The surface covered by the binder was a largely helical patch on the ATP-dependent Clp protease adaptor ClpS from Chitinophagales, where exposed tyrosines and aliphatic side chains lay beside several acidic residues. The binder was a nanobody of 123 residues. All structures and binding outcomes described here came from computational prediction, and none was measured.

Target sequence: METEVLPIEKVAGPDTTGGARVILFNDDYHTFDEVIYQLILAINCSYKVGEKMAQTVHTEGKCLVYVGPMEECLSVSAILEEIDLKTQIDFD

Starting nanobody sequence: QVKLEESGGGSVQAGGSLRLSCAASGHFRKILMSGWFRQVPGKEREGVARISGSDGRTWYADSVRDRFTISQDNAKNTVYLQMNSLKLEDTAIYYCTLLGQGEDEKDDVGVVWGQGTQVTVSS

The two are predicted to dock like this:
Amino acid sequence: METEVLPIEKVAGPDTTGGARVILFNDDYHTFDEVIYQLILAINCSYKVGEKMAQTVHTEGKCLVYVGPMEECLSVSAILEEIDLKTQIDFD
Amino acid sequence: QVKLEESGGGSVQAGGSLRLSCAASGHFRKILMSGWFRQVPGKEREGVARISGSDGRTWYADSVRDRFTISQDNAKNTVYLQMNSLKLEDTAIYYCTLLGQGEDEKDDVGVVWGQGTQVTVSS
């Protein structure tokens, strides 16, 4: 199965009708390893998914890393920002 | 596979100290990141400390800053958590984790978790 860029959000996972999204932005201060580790901790993704997200952040400047209810997005953002990674929560 | 074995937990009076150890074994090239988490039953697991395998940079939760020190011995593939000035609120199950690099591209270690060790602080 192709490694998904999104977290382990599955069909039976959280209610996706919440519409909130967490965007992770690039910076020049964190290593790939720090970003991958923090992503896995925050969104419980596989190493390959975390690595691809970190690569996307590096090459494109930002990456969608989580989709779900606002409460979950706030938790994900809080975990990522514990080490001063920059995030934003978008709501549609 | 990679396995983590925690030790050093136990019971101690408030104000005391404990040192936790976590030894990694199995097939991996190196440890990229290590960390300690803790969980009180019925509550969410929380991060305690993290250390980079490459440059030794550390991070600590505010609740433990200046009381706990994370360190590593790369020759022994072991990470430590020195816990000083322990408080009742530090009572929890402590888990070590690491982000590992595999021996080759097909051997993706990822994040590995230990089984946990109980720390109990009494007054």

Residues are numbered sequentially along each chain, not by an antibody scheme. In the starting model, the binder's M33, G35, R50, T97, L99 and V111 surrounded target Y37, while framework residues F37 and W113 rested on target L41. Binder R50 and R57 formed salt bridges with target E82 and E34, respectively. Every swap was made in the binder, on the best design so far.

## Candidate 1: M33V+K106P

With M33V+K106P, predicted binding deteriorated sharply. In CDR1, M33 had lain against target D33, E34 and Y37, whereas K106 in CDR3 had no steady partner. The variant could not be placed on the target with confidence. Valine may have lacked methionine's reach, or proline may have distorted CDR3, but the two effects could not be separated.

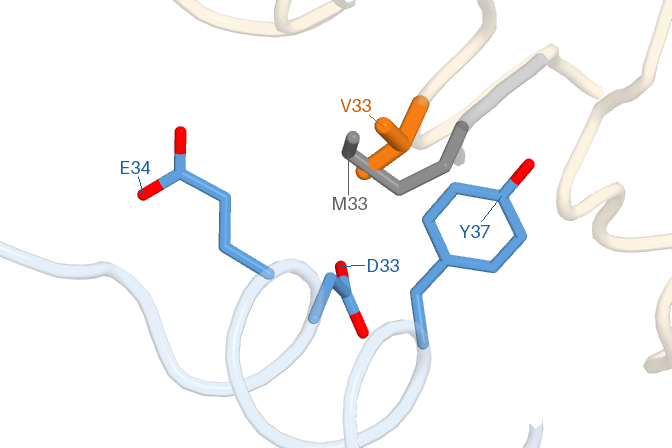
M33V is shown beside target D33, E34 and Y37, with the old side chain gray, the new one orange and target residues blue. Each close-up shows one of several predicted models, with close polar atoms joined by dashes; the description keeps to bonds found in a majority of the models.

## Candidate 2: S52D

After S52D, the binder showed a loss in predicted affinity relative to the starting design. This CDR2 serine had made no lasting contact, and the aspartate variant yielded no reliable pose. A negative charge so near target E34 was plausibly unwelcome.

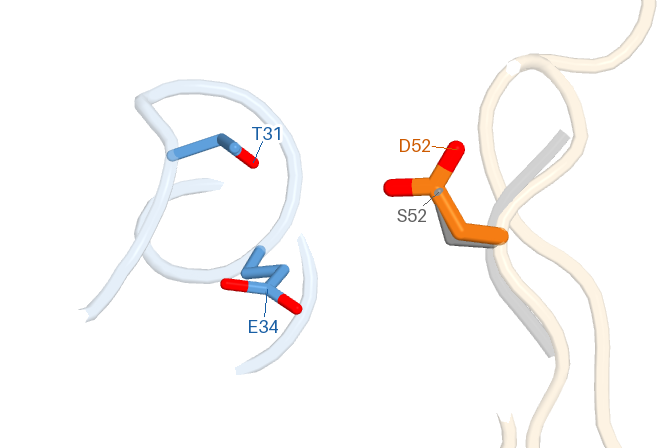
S52D is shown with target T31 and E34.

## Candidate 3: G102P

When G102P was introduced, modelled binding was greatly improved, and this became the best design so far. Neither residue at this CDR3 position touched the target steadily. Elsewhere, binder L32 gained packing against target Y47, L99 reached target I40, and the K106 backbone hydrogen-bonded to target K48, although the G35 bond to target Y37 and the D108 packing on target Y47 were lost. Proline restricts backbone motion, so it may have helped by holding the loop in a favorable shape.

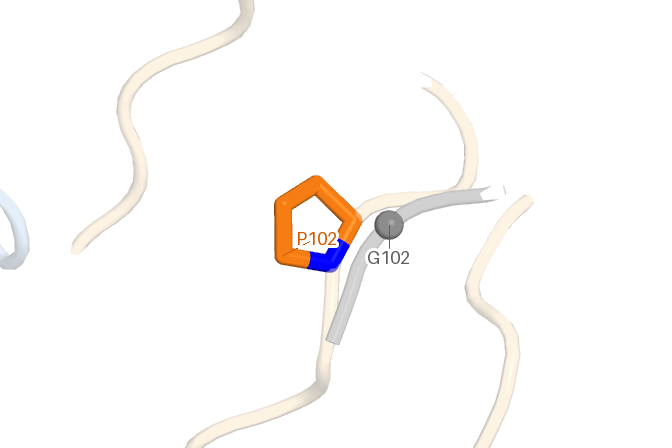
G102P is shown with no target residue near enough to be drawn.

## Candidate 4: S52D with P102 in place

When S52D was tried on the new background, predicted binding suffered heavily. This time the model put the aspartate close to target E34, supporting the idea of repulsion between two carboxylates. Binder K106 and D108 also lost their hydrogen bonds to target K48, and L99 left target I40.

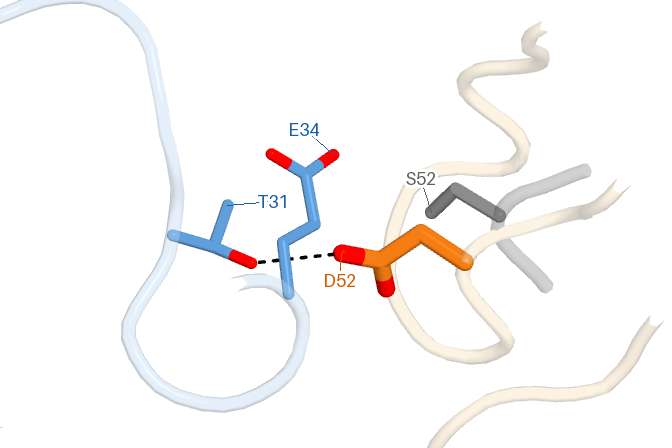
S52D is shown on this background with target T31 and E34.

## Candidate 5: L32W+D108F

Judged against the best design so far, L32W+D108F conferred much weaker predicted binding. L32 in CDR1 had packed against target D33 and Y47. D108 in CDR3 had hydrogen-bonded to target S46 and to the backbone of Y47 and K48, which a phenylalanine side chain cannot do. No dependable pose emerged, and either the missing bonds or the added aromatic bulk could have been responsible.

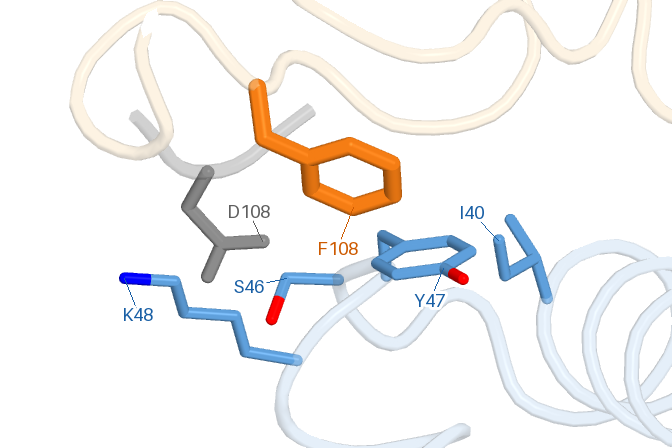
D108F, laid onto the earlier design's pose, is shown with target I40, S46, Y47 and K48.

## Candidate 6: S34R+D108M

The outcome for S34R+D108M was a steep fall in computed binding. Binder S34 in CDR1 had only grazed target Y37, and the variant's placement was uncertain. Methionine could not reproduce the hydrogen bonds of D108, and arginine may have been too large for the serine's site.

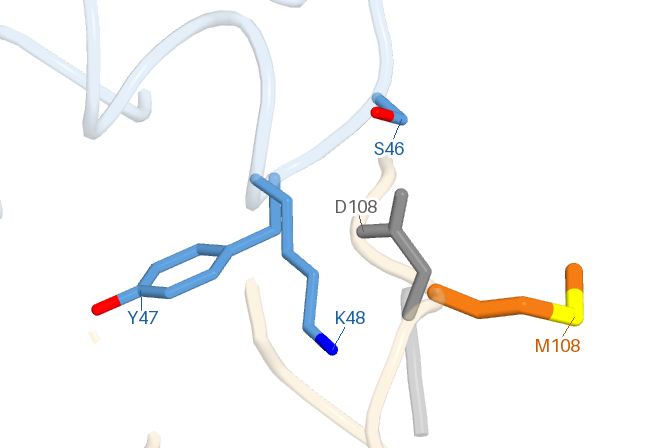
D108M, laid onto the earlier design's pose, is shown with target S46, Y47 and K48.

## Candidate 7: V111W

After V111W, the binder showed a large loss in expected affinity. This CDR3 valine had nestled among target Y37, I40 and L41, and with tryptophan no convincing complex was found. The hydrophobic patch probably had too little room for an indole ring.

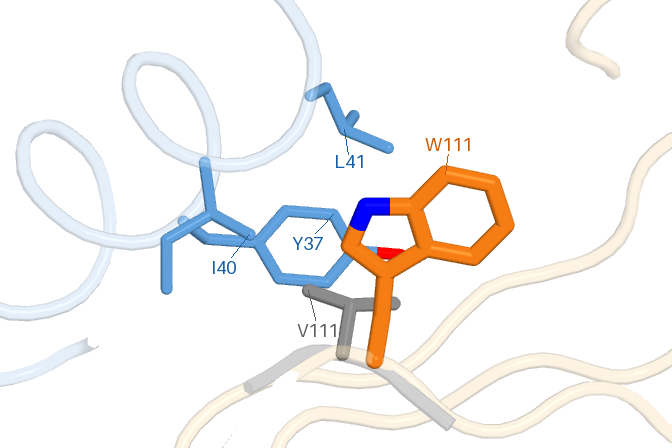
V111W is shown with target Y37, I40 and L41.

## Candidate 8: S52T+L99N

When S52T+L99N was introduced, predicted binding was severely weakened. Binder S52 had no stable contact, but L99 in CDR3 had packed against target Y37, I40 and Y47. The variant had no trustworthy pose. A polar amide seemed ill suited to that nonpolar surface, though the threonine may also have contributed.

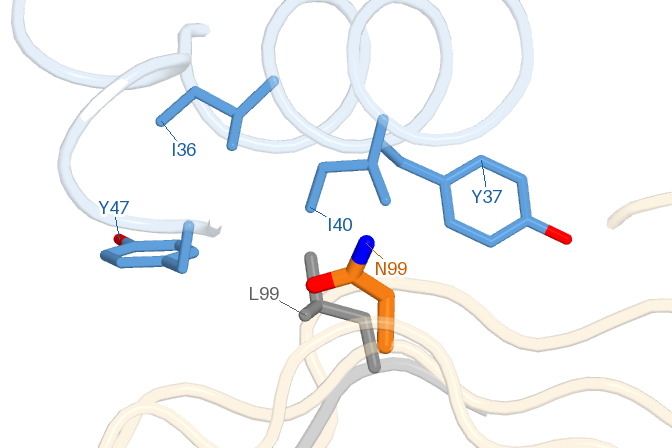
L99N, laid onto the earlier design's pose, is shown with target I36, Y37, I40 and Y47.

## Candidate 9: D107G

In the case of D107G, modelled binding suffered badly. Aspartate and glycine alike only brushed target K48, so direct contacts did not explain the result. However, binder L32 lost target Y47, L99 lost target I40, and D108 lost its bond to target S46, suggesting that glycine had loosened CDR3.

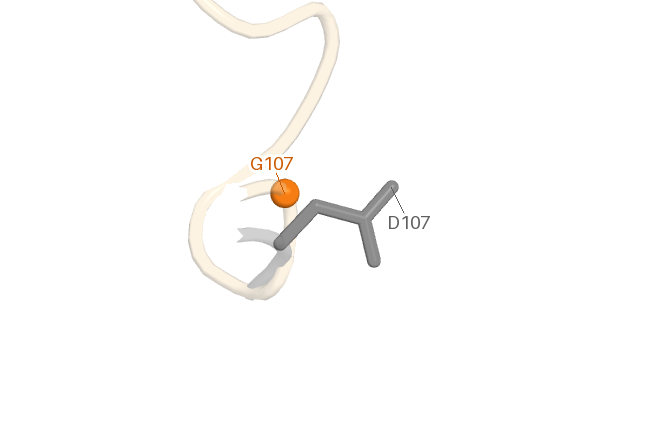
D107G is shown with no target residue within drawing range.

## Candidate 10: S34L+G35D

Compared with the best design so far, S34L+G35D gave greatly diminished predicted binding. Both small CDR1 residues had been in marginal contact with target Y37, and their replacement left the pose unresolved. Larger side chains may have crowded the tyrosine or disturbed the nanobody's own packing.

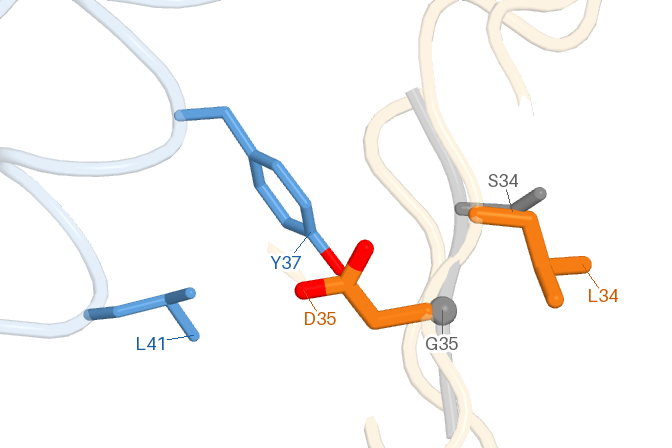
G35D and S34L are shown with target Y37 and L41.

## Candidate 11: L99W+V109F

With L99W+V109F, computed binding deteriorated markedly. L99 had covered target Y37, I40 and Y47, while V109, also in CDR3, had packed on Y47 and shared a backbone hydrogen bond with it. No credible pose remained, perhaps because two large rings overfilled space suited to aliphatic side chains.

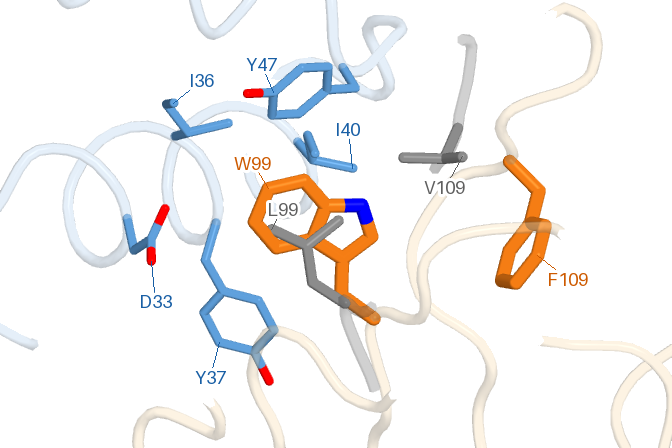
L99W and V109F are shown with target D33, I36, Y37, I40 and Y47.

## Candidate 12: K106E+V111M

After K106E+V111M, the binder showed a loss in predicted affinity. Methionine kept the valine's contacts with target Y37, I40 and L41, but glutamate at 106 scarcely reached target K48 and lacked the earlier backbone bond. Binder V109 also let go of target Y47, and L99 of target I40. Either swap could have displaced the loop.

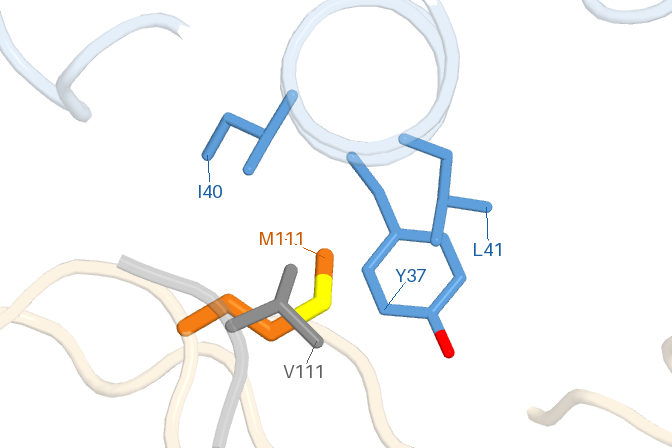
V111M is shown with target Y37, I40 and L41.

## Candidate 13: G35I+D108N

When G35I+D108N was introduced, expected binding was greatly weakened, and the complex could not be modelled with confidence. Isoleucine added bulk where glycine had just touched target Y37. Asparagine kept the size of D108 but removed its charge, possibly altering the bonds to target S46, Y47 and K48. Neither effect was isolated.

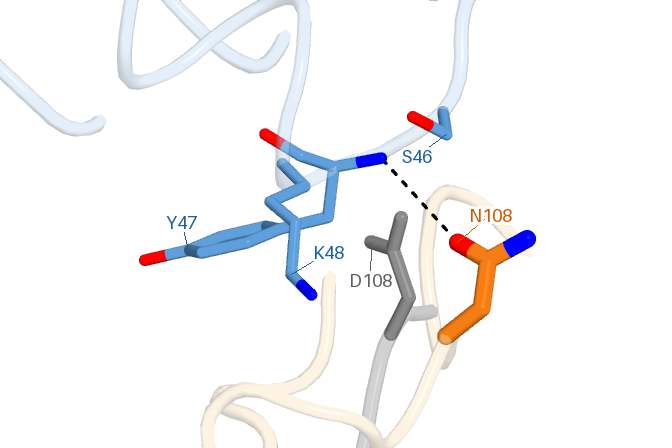
D108N is shown with target S46, Y47 and K48.

## Candidate 14: D108L

As for D108L, predicted binding suffered severely. Leucine made no steady contact where aspartate had bonded to target S46, Y47 and K48, and binder L99, K106 and V109 lost contacts too. This single swap suggested that polar bonds from position 108 anchored CDR3 in this design, consistent with the earlier losses involving phenylalanine and methionine.

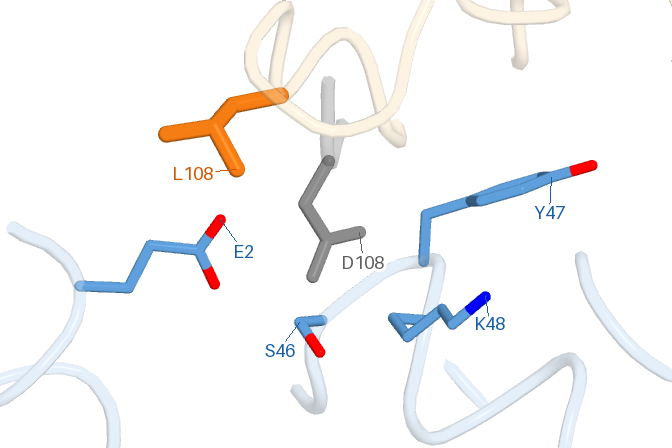
D108L is shown with target E2, S46, Y47 and K48.

## Candidate 15: R50H+D55S

Judged against the best design so far, R50H+D55S conferred improved predicted binding, and both CDR2 swaps were carried forward. R50 had packed on target Y37, bonded to Q38 and formed a salt bridge with E82. Histidine instead hydrogen-bonded to target Y37 and E82 and packed against Y37 and I83. At position 55, an aspartate that had skimmed target T31 gave way to a serine bonded to target E34.

Binder S52 also engaged target E34, and G35 regained its bond to target Y37, while L32, M33 and L99 each shed a packing contact. Removing an acid near E34 plausibly let neutral hydrogen-bond donors approach it, but the credit belonged to the pair.

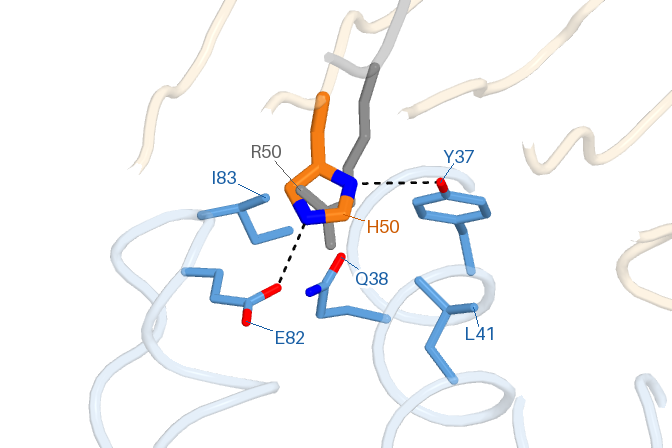
R50H is shown with target Y37, Q38, L41, E82 and I83.

## Candidate 16: M33I+R57F

The result of M33I+R57F was a sharp decline in modelled binding. Isoleucine retained the methionine's packing on target E34 and Y37. Phenylalanine at 57 in CDR2 lay against target E34 but lost the arginine's salt bridge to it and its hydrogen bond to the target Y29 backbone. Bonds from binder G35, H50 and S52 also disappeared, despite new packing by L32 and W59. The loss of arginine was the likelier cause, although it was not tested alone.

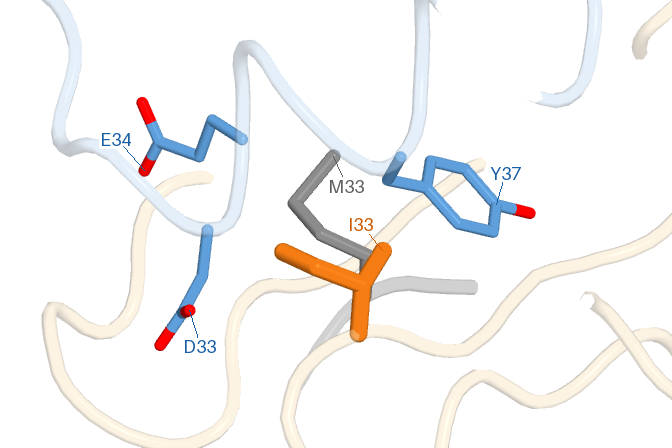
M33I is shown with target D33, E34 and Y37.

## Candidate 17: T97N+D108Q

After T97N+D108Q, the binder showed a gain in predicted affinity, and this became the best design so far. In CDR3, asparagine preserved the threonine's hydrogen bond to target Y37 and added packing against it. D108 by now hardly touched target Y47, so there was apparently little to lose in replacing it, and the longer glutamine packed on that tyrosine. Binder S54 also moved its hydrogen bond from target T31 to D33. Closer contact with both tyrosines may have explained the gain, with each swap's share unknown.

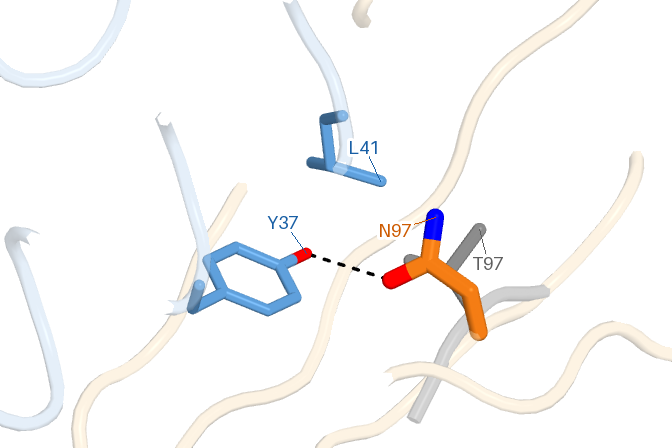
T97N is shown with target Y37 and L41.

## Candidate 18: M33D+W59F

When M33D+W59F was introduced, computed binding was drastically weakened, leaving no well-defined pose. Binder M33 had packed on target E34 and Y37, so aspartate probably brought like charges together. W59 in CDR2 had packed on target E34 and I83 and hydrogen-bonded to D84 and the I83 backbone, and phenylalanine lacks the indole's hydrogen-bond donor. Either change could have been costly.

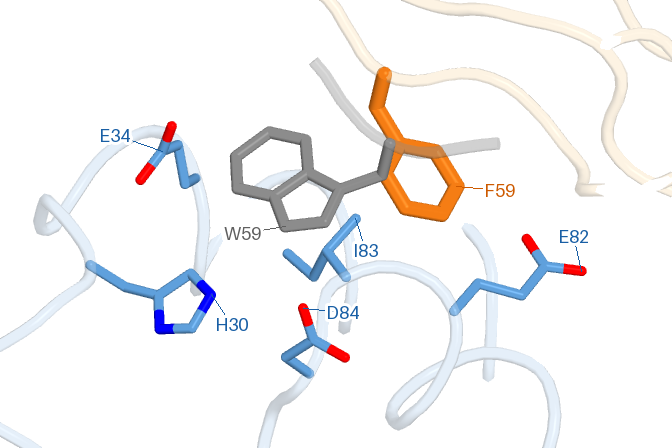
W59F is shown with target H30, E34, E82, I83 and D84.

## Candidate 19: L99F+V111L

With L99F+V111L, predicted binding suffered greatly, and the binder shifted on the target. Position 99 moved from target Y37 and Y47 to D33, E34 and Y37, while position 111 exchanged target I40 for D33 and kept Y37. Binder Q108 lost target Y47 as well. The larger side chains apparently did not fit the original site and settled against more acidic surface.

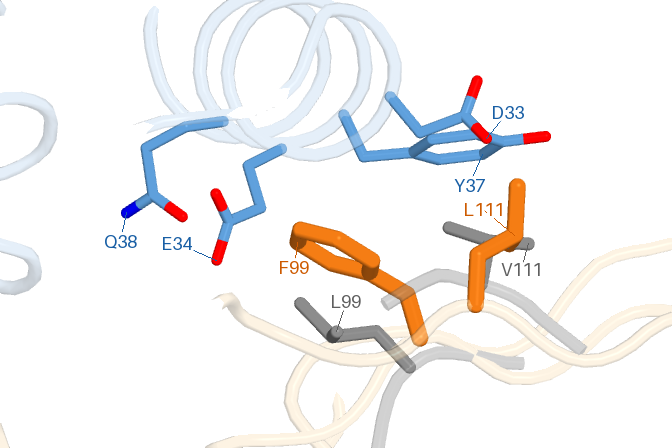
L99F and V111L are shown with target D33, E34, Y37 and Q38, with the old binder laid onto the new pose.

## The best design and what the target favored

The best design overall was candidate 17, carrying R50H+D55S+T97N+G102P+D108Q. Its modelled interface was confident, and its predicted binding was far better than that of the starting nanobody.

Final nanobody sequence: QVKLEESGGGSVQAGGSLRLSCAASGHFRKILMSGWFRQVPGKEREGVAHISGSSGRTWYADSVRDRFTISQDNAKNTVYLQMNSLKLEDTAIYYCNLLGQPEDEKDQVGVVWGQGTQVTVSS

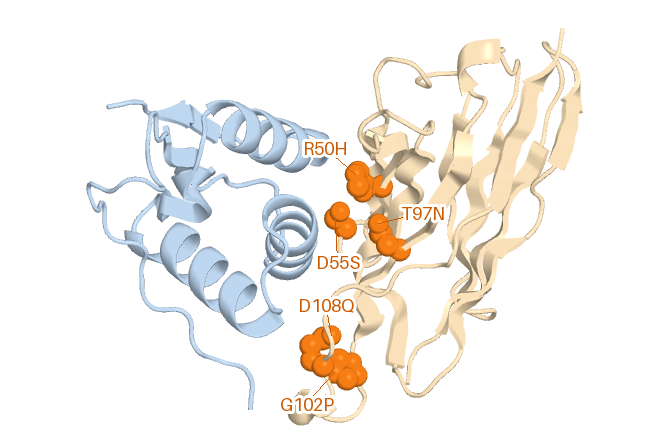
The whole final complex is shown with the target pale blue, the binder pale orange and side chains that differ from the start as orange spheres.

The predictions favored an interface centered on target Y37, with hydrogen bonds from binder H50, N97 and the G35 backbone, and packing from M33, L99 and V111. The neighboring target I40, L41 and Y47 were best covered by modest aliphatic side chains at binder 99 and 111, framework aromatics F37 and W113, and a polar residue at 108 whose preferred identity appeared to depend on the background. Along the acidic stretch, the models favored hydrogen-bond donors: binder S52, S55 and R57 for target E34, S54 for target D33, H50 for target E82, and W59 for target D84. Proline at binder 102 was favored without steady contact of its own.

The predictions disfavored acidic side chains near target E34, extra bulk at binder 99 and 111, glycine at 107 and nonpolar residues at 108. On the weaker evidence of paired swaps, they also argued against enlarging binder S34 or G35 and against giving up M33, R57 or W59.